Student: Which surface does the binder cover? The target is the large subunit ribosomal protein L7A from a Clostridiales bacterium.

Target sequence: MEMLKTAGSRKVVGTKQVIRALKAGTVSKVYVCSDADTFIYQQVVRAAEEAGILCVRAASMKELGMICGVDVPTAAAGLLKA

Starting binder sequence: SPQERAADAVASALADIIFAAYEPVEKMEELEKVKAKGRALARQYVKEEGSLSGALTNRVYAAVENLLKNLVLDLMAQLRAENQ

Structure prediction before any mutation:
């Protein structure tokens, strides 16, 4: 998650934004929280598998939100390709 | 149980419908509309199914409320990220 901390604007935040970016091929890595709603978690994992993109399990939505700098619980985030 | 599996299947179908219907919001004020739309979809779907007991219907609505709570958080996170 260190690359996500320093990504600045080179990230997408939110489940639908992550899935859209996966389908568009614009992300190199995604993160999904294990404490997210089960349906949301499965949607992100499935989309990452279909895109062939590494999906990293993050510990908590609270922690991911802090790392992304949004200060709300966050289920998913992604690193935009350079 | 078969009845619980049926309720969970209804909840899963509703999750698909609600997730497909919601879109990123441009303003915080729009979050209440997302929740209202999700609840309306859930009520219509359960009414059209017509086969669930009251207890199983409540199980479906609880699952829908949990999904909507998480979708609202997701949309708030998206808005805050875009305003950085």

Tutor: The binder's first helix lies against target T15, K16, I19, F39 and Q43. Its third helix runs from target D37 and I40, past G14 and T15, to V13 and the loop carrying V70 and V72. All structures and binding outcomes here are computed, not measured.

Student: Each round changes the baseline, our best design so far. Would I regret ordering N66->S + A81->I?

Tutor: No, predicted binding improves, and this becomes the baseline. Both sit in the third helix. Serine keeps asparagine's hydrogen bond to target D37, while isoleucine touches target V70 as well as alanine's partner, V13. A larger nonpolar side chain plausibly suits those valines, though neither change is tested alone.

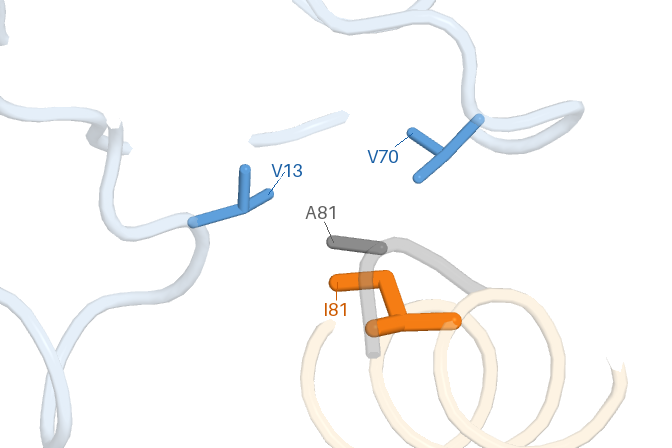
A81->I beside target V13 and V70, with the old side chain gray, the new one orange and target residues blue. The close-ups each come from a single predicted structure, whose polar contacts are dashed; some don't hold up in repeat predictions, and the text doesn't count them.

Student: What happens to binding with F19->L?

Tutor: It probably deteriorates, so the baseline stays. In the first helix, phenylalanine spans target T15, K16, I19, F39 and I40. Leucine keeps only K16 and I19, and loses the backbone hydrogen bond to K16. It seems too small to replace the ring.

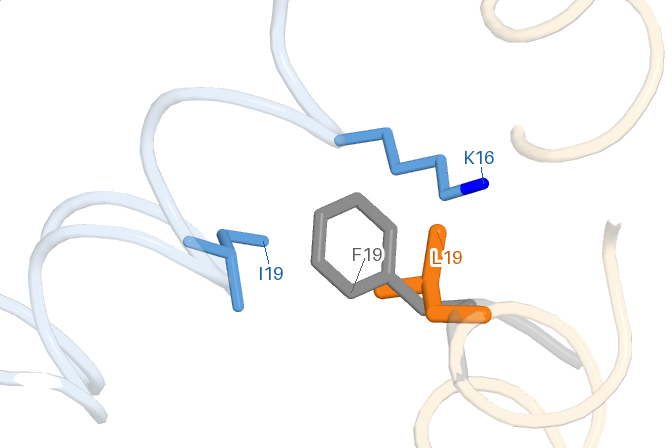
F19->L with target K16 and I19, the old binder overlaid on the new pose.

Student: True or false: D74->E + A77->R strengthens binding.

Tutor: False; predicted binding is far weaker, with no reliable placement of the binder. Binder D74, in the third helix, sits against target G14 and T15, hydrogen bonding to T15's side chain and backbone. Glutamate may be too long there, or arginine may suit target V70 and V72 poorly where alanine only grazed them.

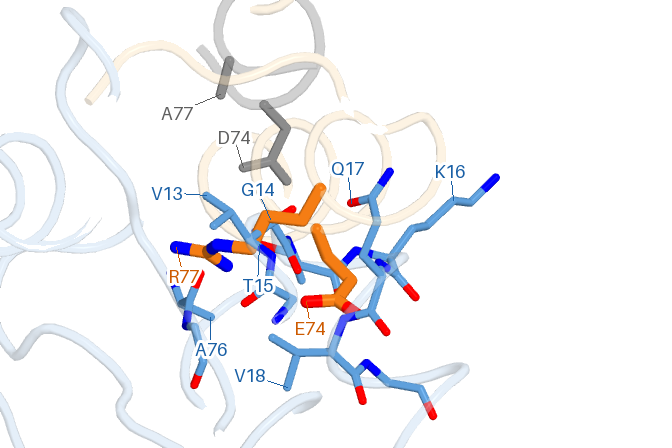
D74->E + A77->R overlaid on the earlier pose, near target V13, G14, T15 and K16.

Student: Would I regret A77->V + R80->Q?

Tutor: No, modelled binding improves, and both changes join the baseline. Valine nestles against target V13, V70 and V72, apparently filling space alanine left. A turn along the helix, arginine only brushed target D71 and V72, whereas glutamine rests against V70 and hydrogen bonds to D71's side chain and backbone. Either change could be responsible.

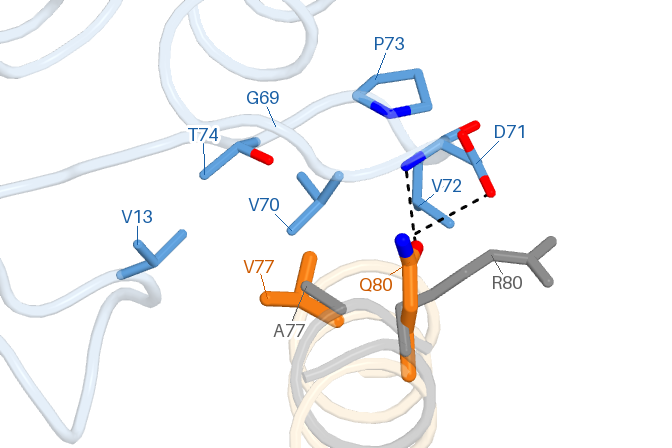
A77->V + R80->Q with target V13, V70, D71 and V72.

Student: How does binding respond to Y22->D + L67->H?

Tutor: It is predicted to fall sharply, and the binder shifts. Tyrosine, in the first helix, lay against target K16 with a backbone hydrogen bond; aspartate holds no lasting contact. In the third helix, histidine keeps leucine's contact with target I40 but trades D37 for Q43. Losing nonpolar surface at either position could explain it.

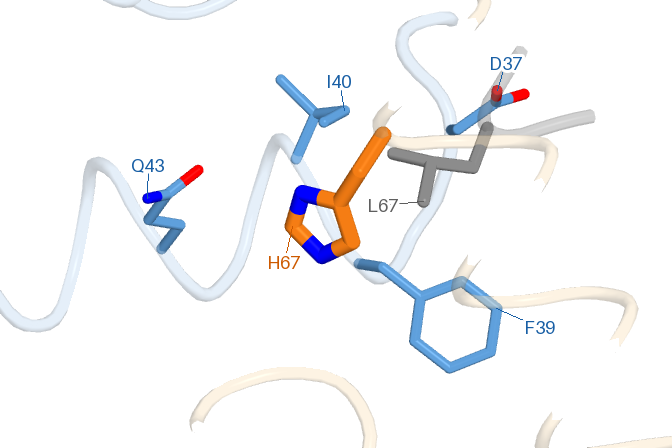
L67->H with target D37, F39, I40 and Q43.

Student: True or false: F19->L + V77->A tightens binding.

Tutor: False; computed binding gets much weaker. Leucine merely skims target K16 and I19, and alanine keeps target V70 but loses V13 and V72. The drop exceeds that for leucine alone on the earlier baseline, hinting that binder V77 contributes.

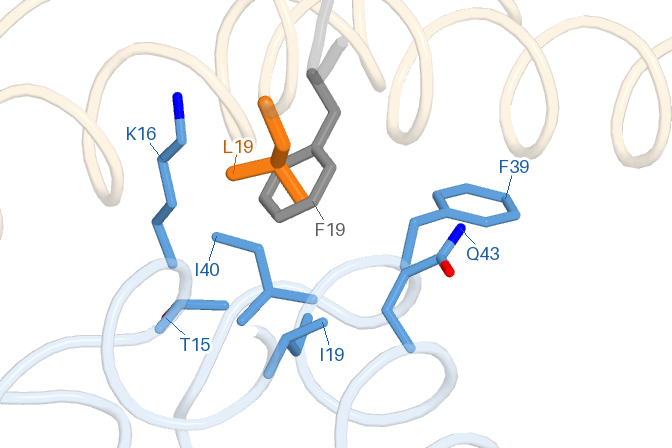
F19->L with target T15, K16, I19, F39, I40 and Q43.

Student: Is D74->N + Q84->H an order I'd regret?

Tutor: Probably; predicted binding is far worse, and no dependable pose emerges. Binder Q84, at the chain's end, hardly touched target G69, so I suspect position 74. Asparagine is aspartate's size but lacks the negative charge that suits backbone NH groups at the start of the target's T15 helix. The pairing leaves that unproven.

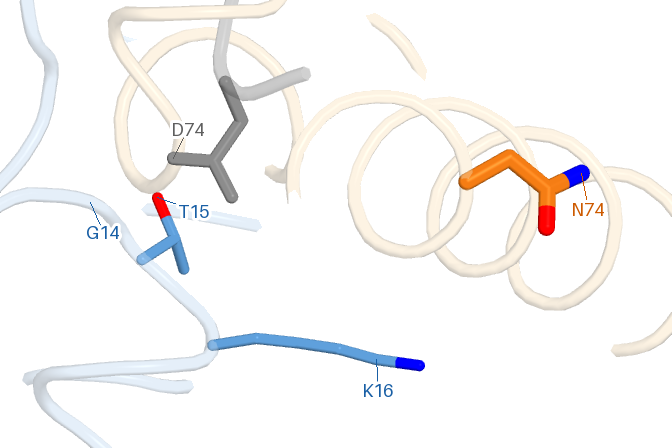
D74->N overlaid on the earlier pose, with target G14, T15 and K16.

Student: What happens with F19->Y + Q84->K?

Tutor: Binding probably weakens. Lysine grazes target G69 just as glutamine did, while tyrosine retains only target K16 from phenylalanine's broad contact. Binder D16 gains a salt bridge to target K23, but other contacts go. The added hydroxyl may fit this largely nonpolar patch badly.

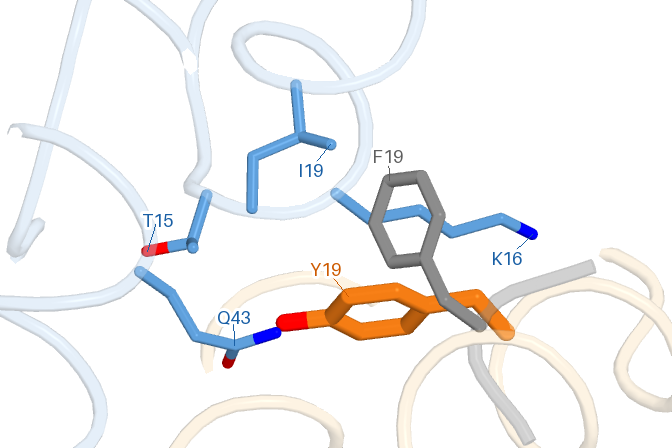
F19->Y with target T15, K16, I19 and Q43, the old binder overlaid on the new pose.

Student: True or false: A15->I + L73->H helps binding.

Tutor: False; the prediction is much worse, with the binder's position uncertain. Binder A15, in the first helix, lay against target F39, and binder L73, in the third, against target V72 and P73. Isoleucine may crowd the ring, or histidine may be too polar for the loop.

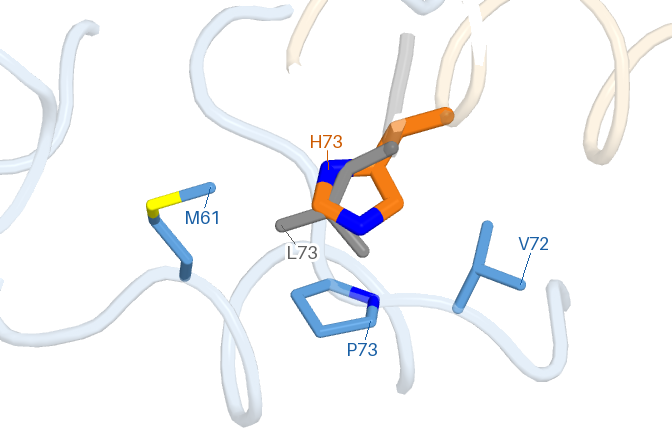
L73->H with target M61, V72 and P73.

Student: Would I regret Y22->D + D74->Y?

Tutor: Probably; expected binding drops steeply, without a trustworthy pose. This removes both the tyrosine lying against target K16 and the aspartate bonded to target T15's backbone. A bulky ring seems ill suited beside target G14, but Y22->D also featured in an earlier large loss.

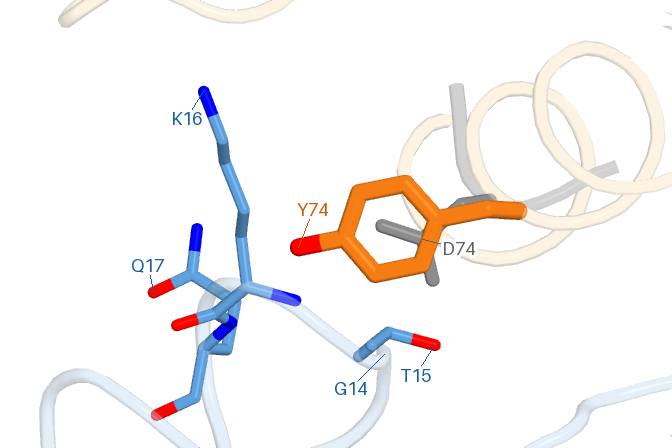
D74->Y overlaid on the earlier pose, with target G14, T15, K16 and Q17.

Student: What does S51->G do to binding?

Tutor: It probably stays level, and the baseline is kept. Neither serine nor glycine in this binder loop holds a contact with the target, which fits the lack of effect.

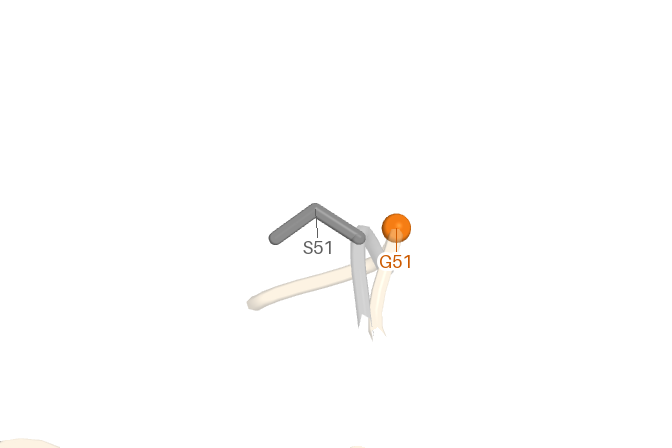
S51->G, with no target residue close enough to draw.

Student: True or false: Q78->K strengthens binding.

Tutor: True, predicted binding improves, and lysine enters the baseline. Its own contacts don't explain this: glutamine, in the third helix, touched target Q17 and hydrogen bonded to V13's backbone, while lysine has no persistent partner. The gain may be indirect. Binder S12 now hydrogen bonds to target R46 and binder E23 forms a salt bridge with target K16, although binder F19 loses some contact.

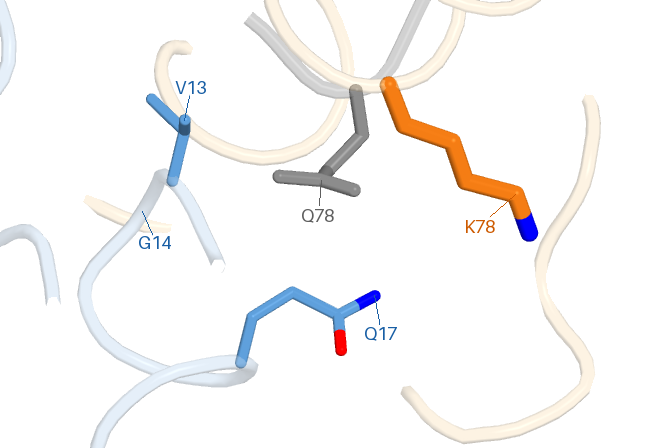
Q78->K with target V13, G14 and Q17.

Student: Would I regret ordering F19->L + K78->Q?

Tutor: Probably; modelled binding is far worse. Leucine gives up phenylalanine's side-chain contacts with target K16 and I19 for Q43 and a backbone hydrogen bond to K16. The restored glutamine only brushes target Q17, and the links to R46 and from binder E23 to K16 vanish. Earlier single changes suggest both contribute.

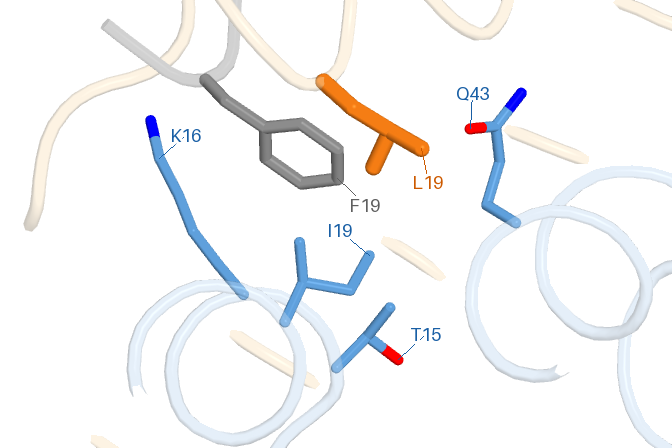
F19->L with target T15, K16, I19 and Q43.

Student: What happens to binding with S12->A + L71->V?

Tutor: It probably declines. Alanine, in the first helix, lacks the hydroxyl that bonded to target R46. Valine, in the third, loses leucine's faint touch on target K16. The missing hydrogen bond is the simpler explanation, though the changes aren't separated.

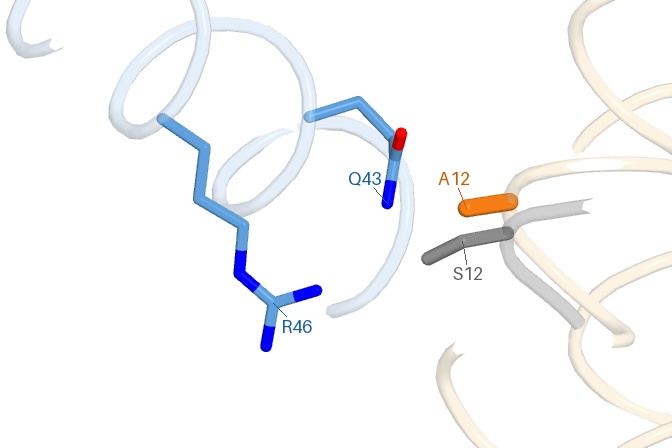
S12->A with target Q43 and R46.

Student: True or false: F19->K + S66->G improves binding.

Tutor: False; predicted binding weakens greatly. Lysine leaves target K16 and I19 for Q43, perhaps because a positive charge is unwelcome near K16. Glycine loses serine's hydrogen bond to target D37, and the salt bridges from binder K69 to D37 and binder E23 to K16 also disappear.

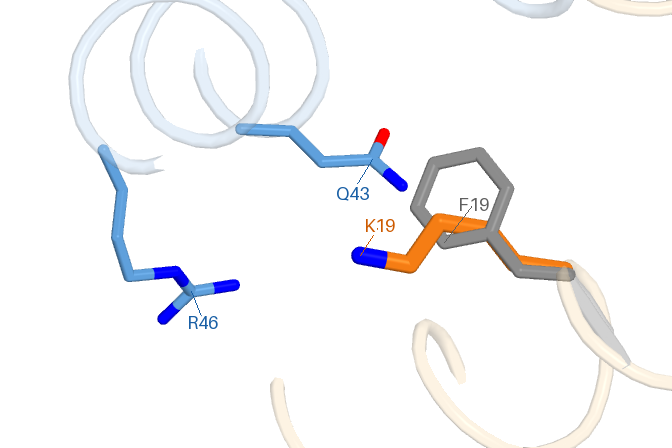
F19->K with target Q43 and R46, the old binder overlaid on the new pose.

Student: Is A15->T + N70->L something I'd regret?

Tutor: Probably; computed binding is much poorer. Threonine only skims target F39 and Q43, where alanine sat snugly against F39. In the third helix, leucine touches target T15 and I40 but cannot make asparagine's hydrogen bond to T15, and binder D74 loses some contact there. Either change may disturb a close fit.

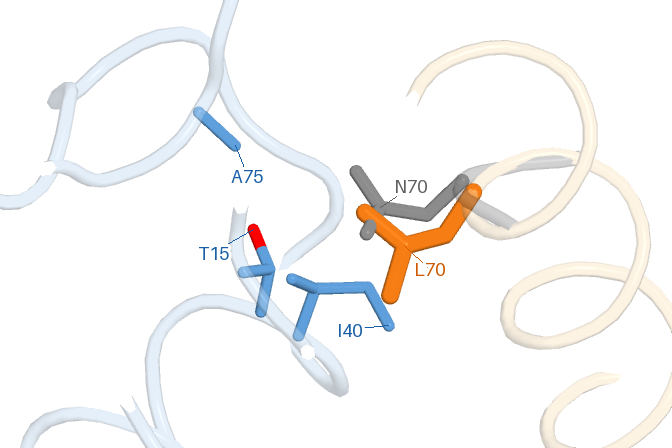
N70->L with target T15, I40 and A75.

Student: How does binding fare with L73->G + D74->L?

Tutor: It probably deteriorates badly, and no convincing pose remains. Glycine removes the side chain covering target V72 and may loosen the helix. Leucine cannot accept aspartate's hydrogen bonds from the backbone of target T15 and K16.

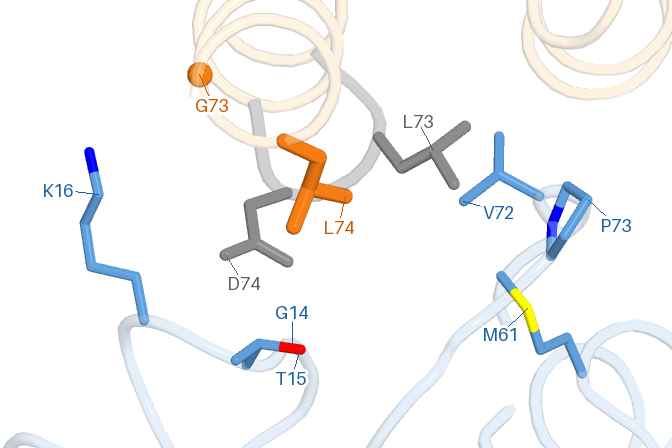
L73->G + D74->L with target G14, T15, K16, M61, V72 and P73.

Student: Which design comes out best overall?

Tutor: The one carrying N66->S + A77->V + Q78->K + R80->Q + A81->I. It is predicted to bind far better than the start, with a confidently modelled interface.

Final binder sequence: SPQERAADAVASALADIIFAAYEPVEKMEELEKVKAKGRALARQYVKEEGSLSGALTNRVYAAVESLLKNLVLDLMVKLQIENQ

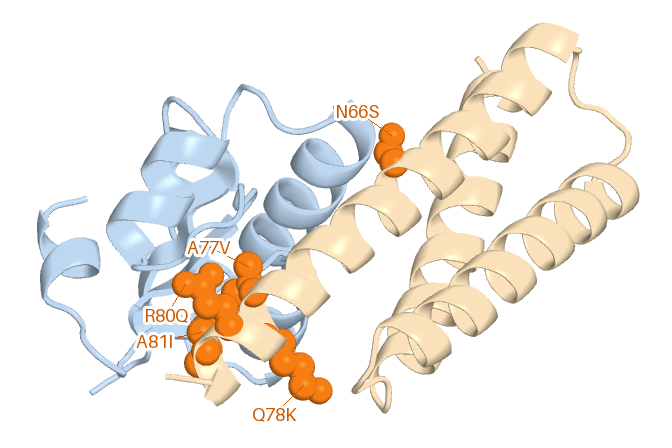
The whole final complex, target pale blue and binder pale orange, with side chains that differ from the start as orange spheres.

Student: So what does this target want from a binder?

Tutor: The predictions favor aspartate at binder 74, facing the backbone of target T15 and K16, and phenylalanine at binder 19, against target K16 and I19. They favor nonpolar side chains over target V13, V70 and V72, supplied by binder L73, M76, V77 and I81, with binder Q80 bonding to target D71.

Around these, the favored design keeps a small binder A15 against target F39, binder L67 against target I40 and binder Y22 along target K16. Its polar links join binder S12 to target R46, E23 to K16 and R20, S66 and K69 to D37, and N70 to T15. Lysine is favored over glutamine at binder 78, for unclear reasons.

The predictions argue against leucine, tyrosine or lysine at binder 19, and against replacing binder D74, since every variant that does so loses a reliable pose. Bulk at binder 15, aspartate at 22, and histidine at 67 or 73 also look risky. Apart from F19->L, these warnings rest on paired changes, so each individual cause remains an inference.